# Reading a nanobody interface on an I36 family inhibitor

The surface in question is a stretch of loop and neighbouring strand on a peptidase inhibitor family I36 protein from Streptomyces. The binder is a nanobody. Both the structures and the changes in binding come from a computational model that scores predicted interfaces; nothing here is measured.

Target sequence: MAGPATADSSGASAAECPPGGSLCLYEGTDFTGERFTVSSLGPGGVCVSLVDHGWGDRARSAINTHSGHAAMFLNDDCLGGPYQVPGNSSLADFGSFVPKSVWVPAD

Starting nanobody: EVQLVESGGGLVQPGGSLRLSCAASGGTSSDNRMGWFRQAPGKEREFVAAINTGNGKTAYADSVKGRFTISADNSKNTAYLQMNSLKPEDTAVYYCAKYDAAGNLDWGQGTLVTVSS

The two are predicted to dock like this:
Amino acid sequence: MAGPATADSSGASAAECPPGGSLCLYEGTDFTGERFTVSSLGPGGVCVSLVDHGWGDRARSAINTHSGHAAMFLNDDCLGGPYQVPGNSSLADFGSFVPKSVWVPAD
Amino acid sequence: EVQLVESGGGLVQPGGSLRLSCAASGGTSSDNRMGWFRQAPGKEREFVAAINTGNGKTAYADSVKGRFTISADNSKNTAYLQMNSLKPEDTAVYYCAKYDAAGNLDWGQGTLVTVSS
């Protein structure tokens, strides 16, 4: 069961990831292309299905502005991982890994 | 506090098979996910396979699909990794892992698998 979360897709603003508690997924490597942003709205971390938001095959890089780690997974229910994005860090190229869900910490 | 004990590692020739076991004991966990990771010398630890013991769903890294099978025996709190058609590139220390309530992974001590002629 997924907890409260916000997720949206933004056009073209590839380098800008909101500070202070967002996981930003980018369609291109090196933080290029369309952006999808995930944050936890509650006191705990949350699993969010990218498939449910039309992003199941799209993410290729990420920026994590949470202070804690975020995690990416092969399936849409946070199974098949984690492939972590450390807090206040980024991954410019996922290689062959294409996430279908993510877990983000609370802020 | 959960404890994870791996067994079943060893030396095997290419094309051979091994079965790894991971027995979980102690602690209280609300998370049903268990998995296997591996780390070859000089490389980062990588995901191999995972199972949700509550509903039986599985996930595999592309490099092992069709060759490795993860399963669980809930009566023994044990997950298994059946590794078939082993290749030299599968050589690594294999780690069992389980999620804790805060979303971190608890790790076993690892079991070495060497695939070499």

Numbering is sequential along each chain, not an antibody scheme. In the starting model, the nanobody covers the target's loop from L74 to G81, with L79 near the middle and the strand residues F73 and P82 alongside. Binder R33 reaches the backbone of C78, while Y99 and L105 lean on P82. Each design below changes the template, the best version so far.

## CDR1 beside the acidic loop

Problem: The first design is D31Y. In the template, D31 has no lasting contact with the target. What might an aromatic ring do in place of this negative charge?

Solution: The modelled interface improves, and D31Y joins the template. Y31 only grazes the target's W103. The larger shift is nearby: R33 now forms a salt bridge with the target's D77 and hydrogen-bonds to its backbone, and K57 rests against D77. Losing a negative charge from a binder that faces an acidic residue may help.

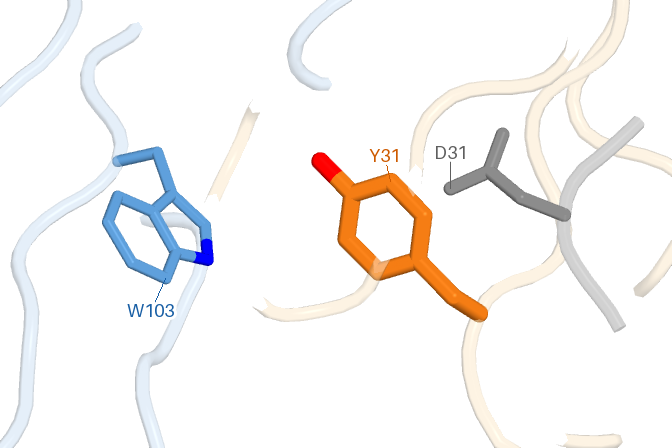
Close-up of D31Y with the target's W103; the old side chain is gray, the new one orange and the target blue. Here and below, any dashes link polar atoms that lie close in one sampled model; the text goes by what most predictions agree on, which may be fewer bonds.

Problem: Next comes R33T. R33 holds D77 through charge and a backbone hydrogen bond, and also lies against the target's L79. Can a short, neutral side chain take over?

Solution: Predicted affinity falls, so R33 stays. T33 keeps only a light touch on L79. The binder's N52 and N55 also lose their hydrogen bonds to D77, although K57 gains a salt bridge there. Threonine has no charge to pair with D77, which probably matters.

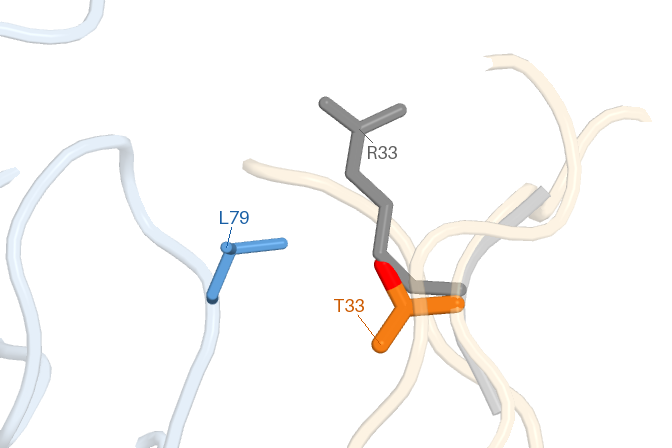
Close-up of R33T beside the target's L79, with the old binder laid onto the new pose.

## CDR3 against F73, C78 and P82

Problem: This design combines S30G/A101P/L105F. S30 has no steady contact, A101 makes a backbone hydrogen bond to the target's W103, and L105 sits against P82. What could the three do together?

Solution: Predicted affinity rises, and all three changes carry forward. P101 now lies against the target's F73, C78 and W103, F105 stays on P82, and G30 touches nothing steadily. Y99 lets go of F73. Proline's extra nonpolar surface may contribute, but this design cannot divide the credit.

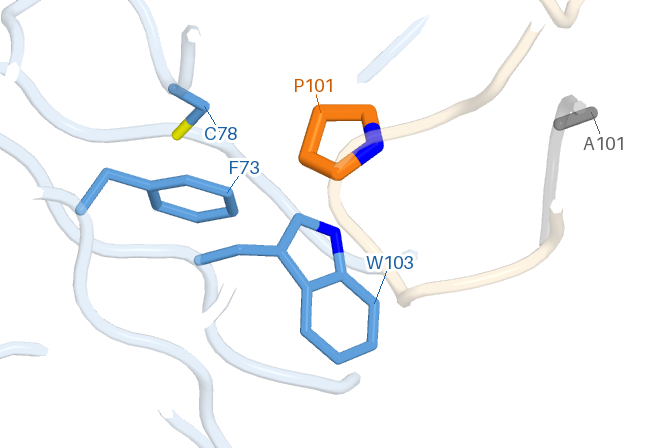
Close-up of A101P with the target's F73, C78 and W103, the old binder laid onto the new pose.

Problem: F105H replaces the phenylalanine that covers P82. Is any ring good enough here?

Solution: It seems not: the modelled interface deteriorates, and F105 is kept. H105 still sits on P82, so the contact survives in kind. Histidine is more polar than phenylalanine, a likely poorer match for a nonpolar proline.

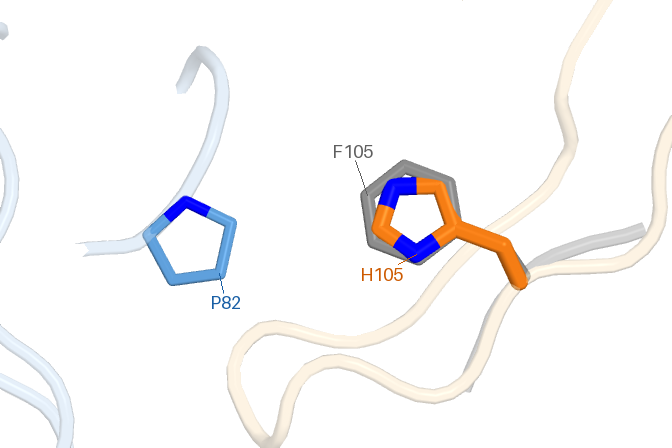
Close-up of F105H with the target's P82.

Problem: P101A tests one member of the earlier trio alone. P101 touches the target's F73, C78 and W103. How much does the proline matter?

Solution: Predicted affinity decreases sharply, and the template keeps P101. A101 still meets C78 and W103 but loses F73. R33 gives up its salt bridge with D77 and hydrogen-bonds to the backbone of C78 as well. Alanine is smaller, so it probably covers less of this nonpolar patch.

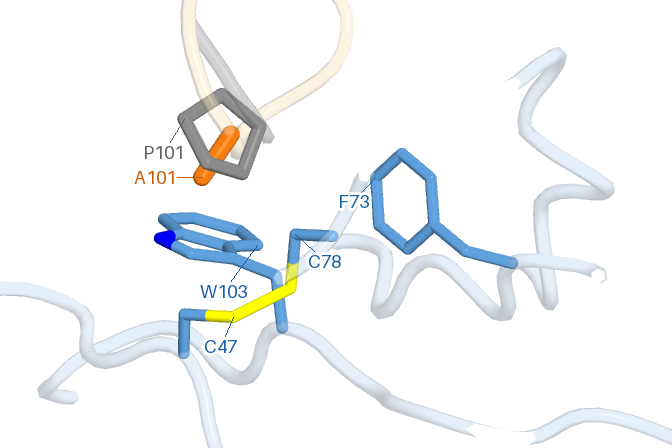
Close-up of P101A with the target's C47, F73, C78 and W103.

Problem: In Y99R, a charged chain replaces a tyrosine whose side chain hydrogen-bonds to the backbone of the target's G80. Would a longer, more polar reach help?

Solution: The modelled interface deteriorates badly, and Y99 remains. R99 actually gains contacts, lying on F73 and hydrogen-bonding to the backbones of C78 and G80. Meanwhile P101 loses F73 and C78. That lost nonpolar packing may outweigh the new polar links.

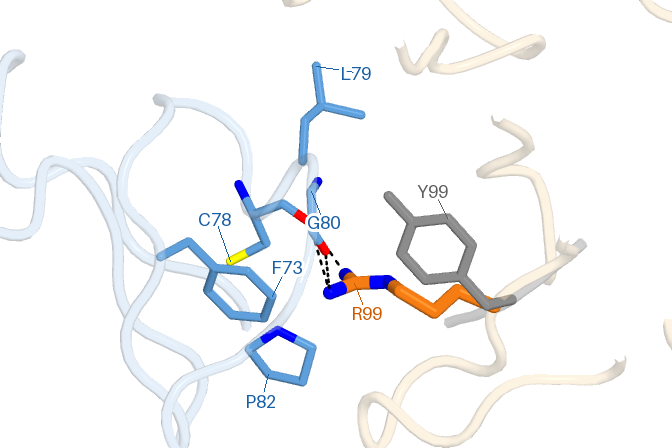
Close-up of Y99R with the target's F73, C78, L79, G80 and P82.

## CDR2 around D77 and L79

Problem: N52Y enlarges a residue that hydrogen-bonds to D77. Could a ring find something better to do on this loop?

Solution: Predicted affinity decreases, and N52 stays. Y52 settles on the target's L79, but the hold on D77 loosens: the hydrogen bond from N55 and both R33 links go, with only a K57 salt bridge gained. R33 turns to the backbone of C78. The bulkier ring may disturb the polar group around D77.

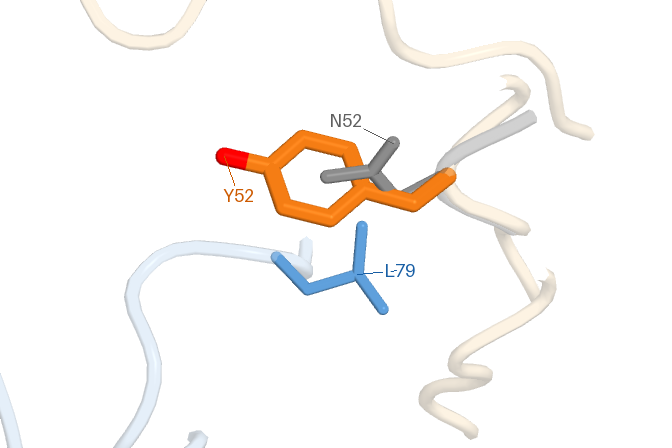
Close-up of N52Y with the target's L79, the old binder laid onto the new pose.

Problem: K57R/T58V/F105Y makes three modest swaps. K57 lies against D77, T58 lightly meets L79, and F105 covers P82. Do near-equivalents behave as equals?

Solution: The modelled interface deteriorates, and none of the three is adopted. Yet R57, V58 and Y105 each keep the old contact. The contacts therefore don't explain the drop, and the design alone cannot say which change causes it.

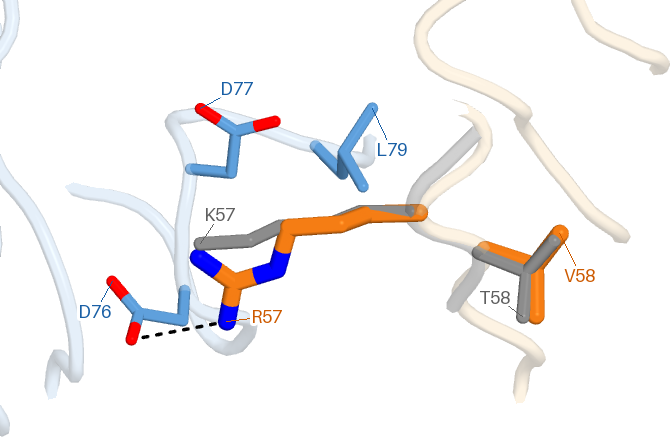
Close-up of K57R and T58V with the target's D76, D77 and L79.

## Where CDR2 and CDR3 share the surface

Problem: N55H/P101W/A102I touches both loops. N55 hydrogen-bonds to D77, P101 sits on F73, C78 and W103, and A102 pairs its backbone with the target's H69 while resting on W103. Is there room for larger side chains?

Solution: Predicted affinity falls steeply, and the template is unchanged. The whole binding pose shifts. H55 has only a faint contact with D77, W101 skims G45 and W103, and I102 keeps W103 but loses H69. The added bulk probably fits poorly, though the changes cannot be separated.

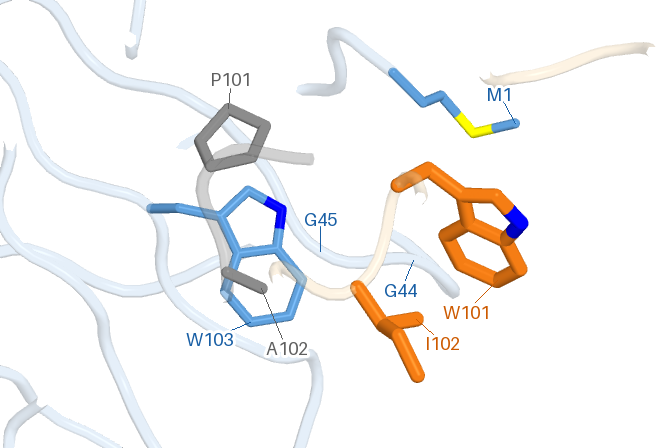
Close-up of P101W and A102I with the target's M1, G44, G45 and W103, the old binder laid onto the new pose.

Problem: F105Y now appears by itself. It keeps the ring on P82 and adds a hydroxyl. Is that small difference felt?

Solution: Yes, the modelled interface deteriorates, and F105 stays. Y105 remains on P82, while P101 loses its contact with F73. As with histidine, added polarity beside a nonpolar proline is a plausible cause.

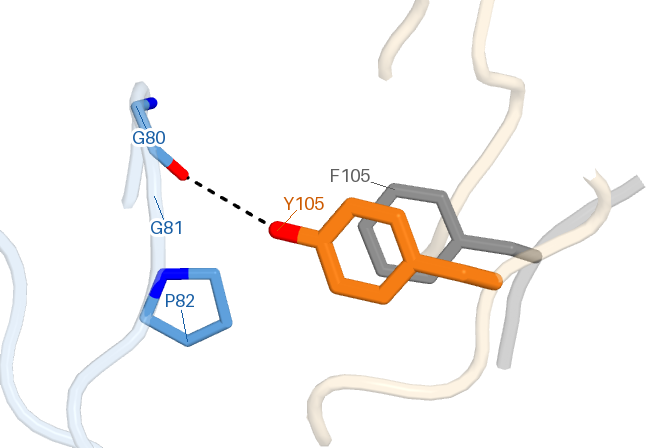
Close-up of F105Y with the target's G80, G81 and P82.

Problem: R33K keeps the positive charge of R33, which bonds to the backbone of D77, pairs with its charge and covers L79. Is charge all that counts?

Solution: Predicted affinity drops heavily, so arginine is retained. K33 keeps the backbone hydrogen bond and touches C78 and L79, but the salt bridge disappears. A positive charge alone appears insufficient; losing the modelled pairing with D77 may be the cost.

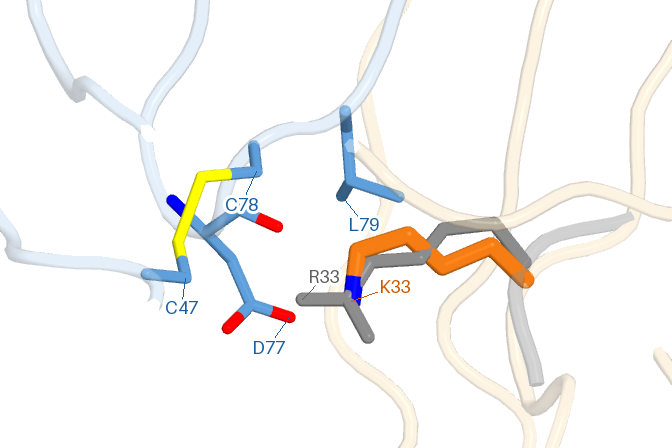
Close-up of R33K with the target's C47, D77, C78 and L79.

Problem: N52L/N55K/G103Y alters two asparagines that hydrogen-bond to D77 and a glycine that lightly meets the target's P82 and Q84. Can new packing in CDR3 offset changes in CDR2?

Solution: The modelled interface deteriorates greatly, and the template stands. Y103 does pack against P82 and Q84, but L52 just brushes L79 and K55 finds no steady partner. R33 also swaps its D77 salt bridge for contacts with C78. Lost polar links to D77 are a likely factor, though Y103 is not cleared of blame.

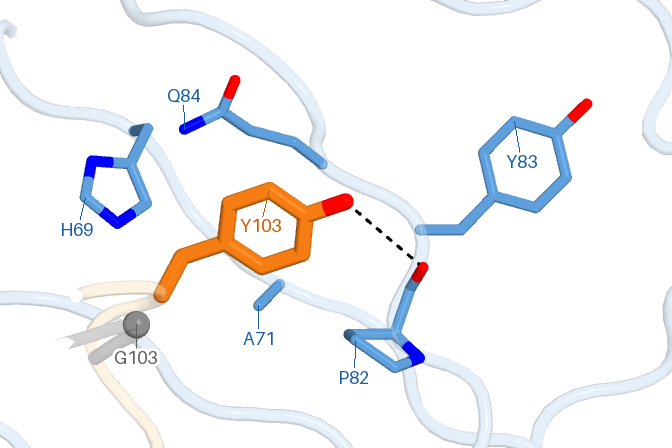
Close-up of G103Y with the target's H69, A71, P82, Y83 and Q84.

Problem: A50H/T58W/Y99H brings in three rings. A50 lightly meets L79 and G80, T58 grazes L79, and Y99 hydrogen-bonds to the backbone of G80. Does more aromatic surface pay?

Solution: Predicted affinity falls by a large margin, and all three are dropped. H50 packs on L79 and G80 and bonds to the G80 backbone; W58 still only grazes L79. H99 loses the G80 bond and has slight contact with F73 and C78. That loss may hurt, but the shares are unknown.

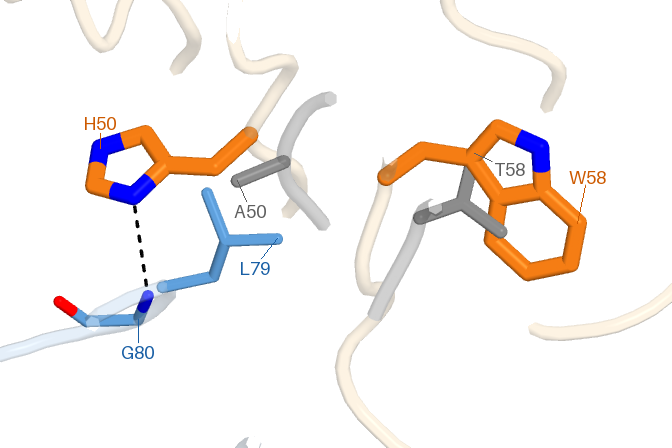
Close-up of A50H and T58W with the target's L79 and G80.

Problem: P101F places an aromatic ring where P101 meets F73, C78 and W103. Might rings suit this nonpolar patch?

Solution: The modelled interface deteriorates strongly, and proline stays. F101 retains only a marginal contact with W103. Y99 gains F73, while N55 loses its hydrogen bond to D77. The larger ring probably doesn't fit the space that proline fills.

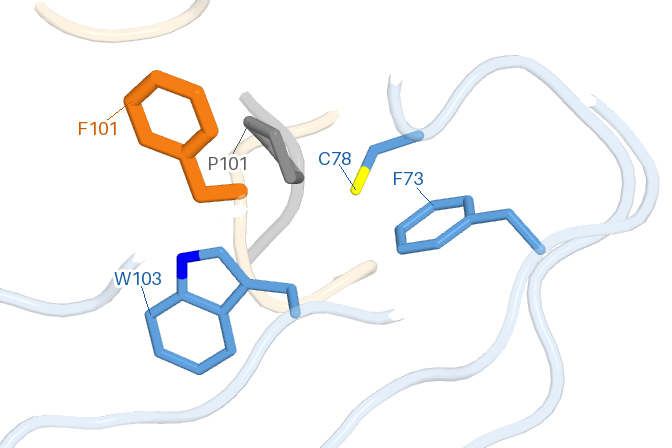
Close-up of P101F with the target's F73, C78 and W103.

## The far side of CDR3

Problem: G103L gives a side chain to a glycine that only lightly meets P82 and Q84. What can leucine reach?

Solution: The modelled interface improves, and L103 enters the template. It packs against the target's A71, F73, P82 and Q84. P101 gains C47 but loses F73, and F105 no longer holds P82. Leucine offers nonpolar surface that glycine lacks, which probably outweighs those losses.

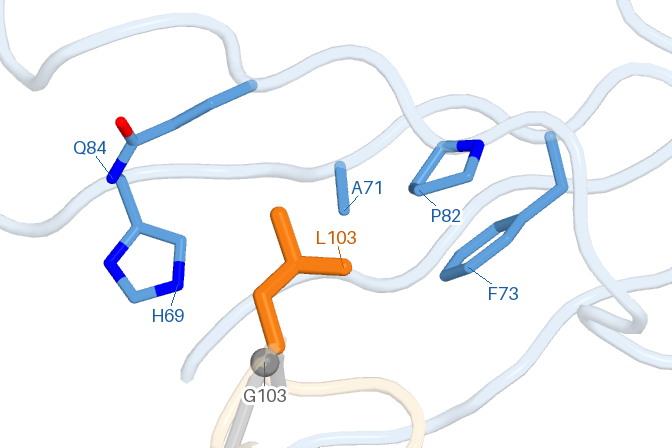
Close-up of G103L with the target's H69, A71, F73, P82 and Q84.

Problem: A102G trims a residue whose backbone hydrogen-bonds to H69 and whose side chain rests on W103. Does one methyl group matter?

Solution: Predicted affinity decreases, and A102 is kept. G102 holds the backbone bond to H69 but loses W103. The missing methyl contact is the simplest explanation.

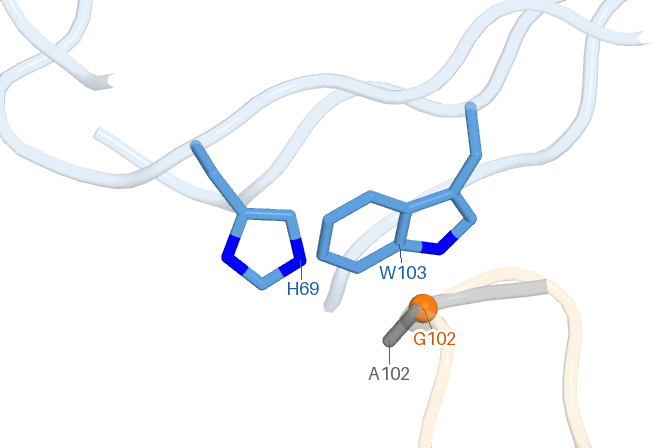
Close-up of A102G with the target's H69 and W103.

Problem: Y99R returns, now with L103 in the template. Y99 still hydrogen-bonds to the backbone of G80. Does the new neighbour change the answer?

Solution: No: predicted affinity again falls sharply, and Y99 stays. R99 touches F73 and C78 and bonds to the backbones of C78 and G80. L103 gains W103 and F105 regains P82, but P101 loses C47 and C78. As before, disturbed packing around P101 may outweigh the gains.

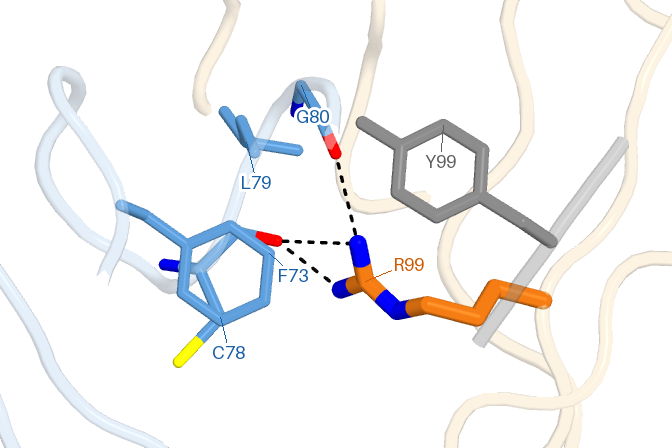
Close-up of Y99R with the target's F73, C78, L79 and G80.

## The assembled interface

The overall best design is the start plus S30G/D31Y/A101P/G103L/L105F. Its predicted affinity is far higher than the start's, and the model is confident in its interface.

Best design: EVQLVESGGGLVQPGGSLRLSCAASGGTSGYNRMGWFRQAPGKEREFVAAINTGNGKTAYADSVKGRFTISADNSKNTAYLQMNSLKPEDTAVYYCAKYDPALNFDWGQGTLVTVSS

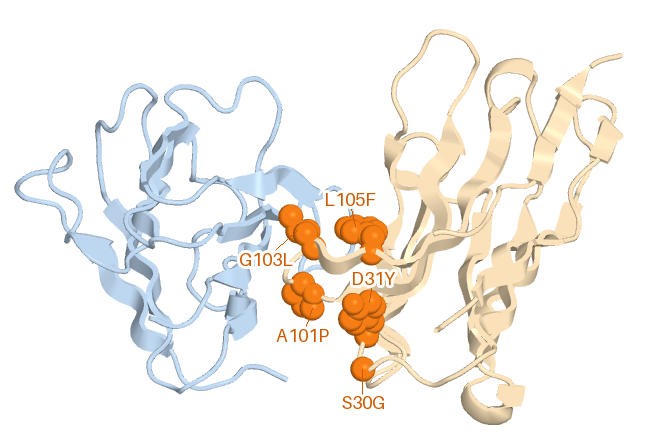
The whole complex, target pale blue and binder pale orange, with the side chains that differ from the start as orange spheres.

## What this target wants from a binder

The predictions favor a polar grip on D77 beside a compact nonpolar CDR3. At 33, arginine is preferred; both threonine and lysine lose the salt bridge and score worse. N52 suits its place better than tyrosine. N55 also bonds to D77, but it is changed only in combinations, so its own worth is less certain.

In CDR3, position 101 favors proline: alanine and phenylalanine each cost a great deal, and tryptophan fails in company. Keep Y99, since arginine fails on two templates. A102 needs its small methyl group. At 103, leucine beats glycine, while tyrosine is tested only alongside other changes. At 105, phenylalanine is favored over the more polar histidine and tyrosine; its advantage over leucine is never isolated.

Avoid breaking the D77 network, crowding position 101, or judging a change by new contacts alone. D31Y helps despite a faint contact of its own, and the separate effect of S30G remains unknown.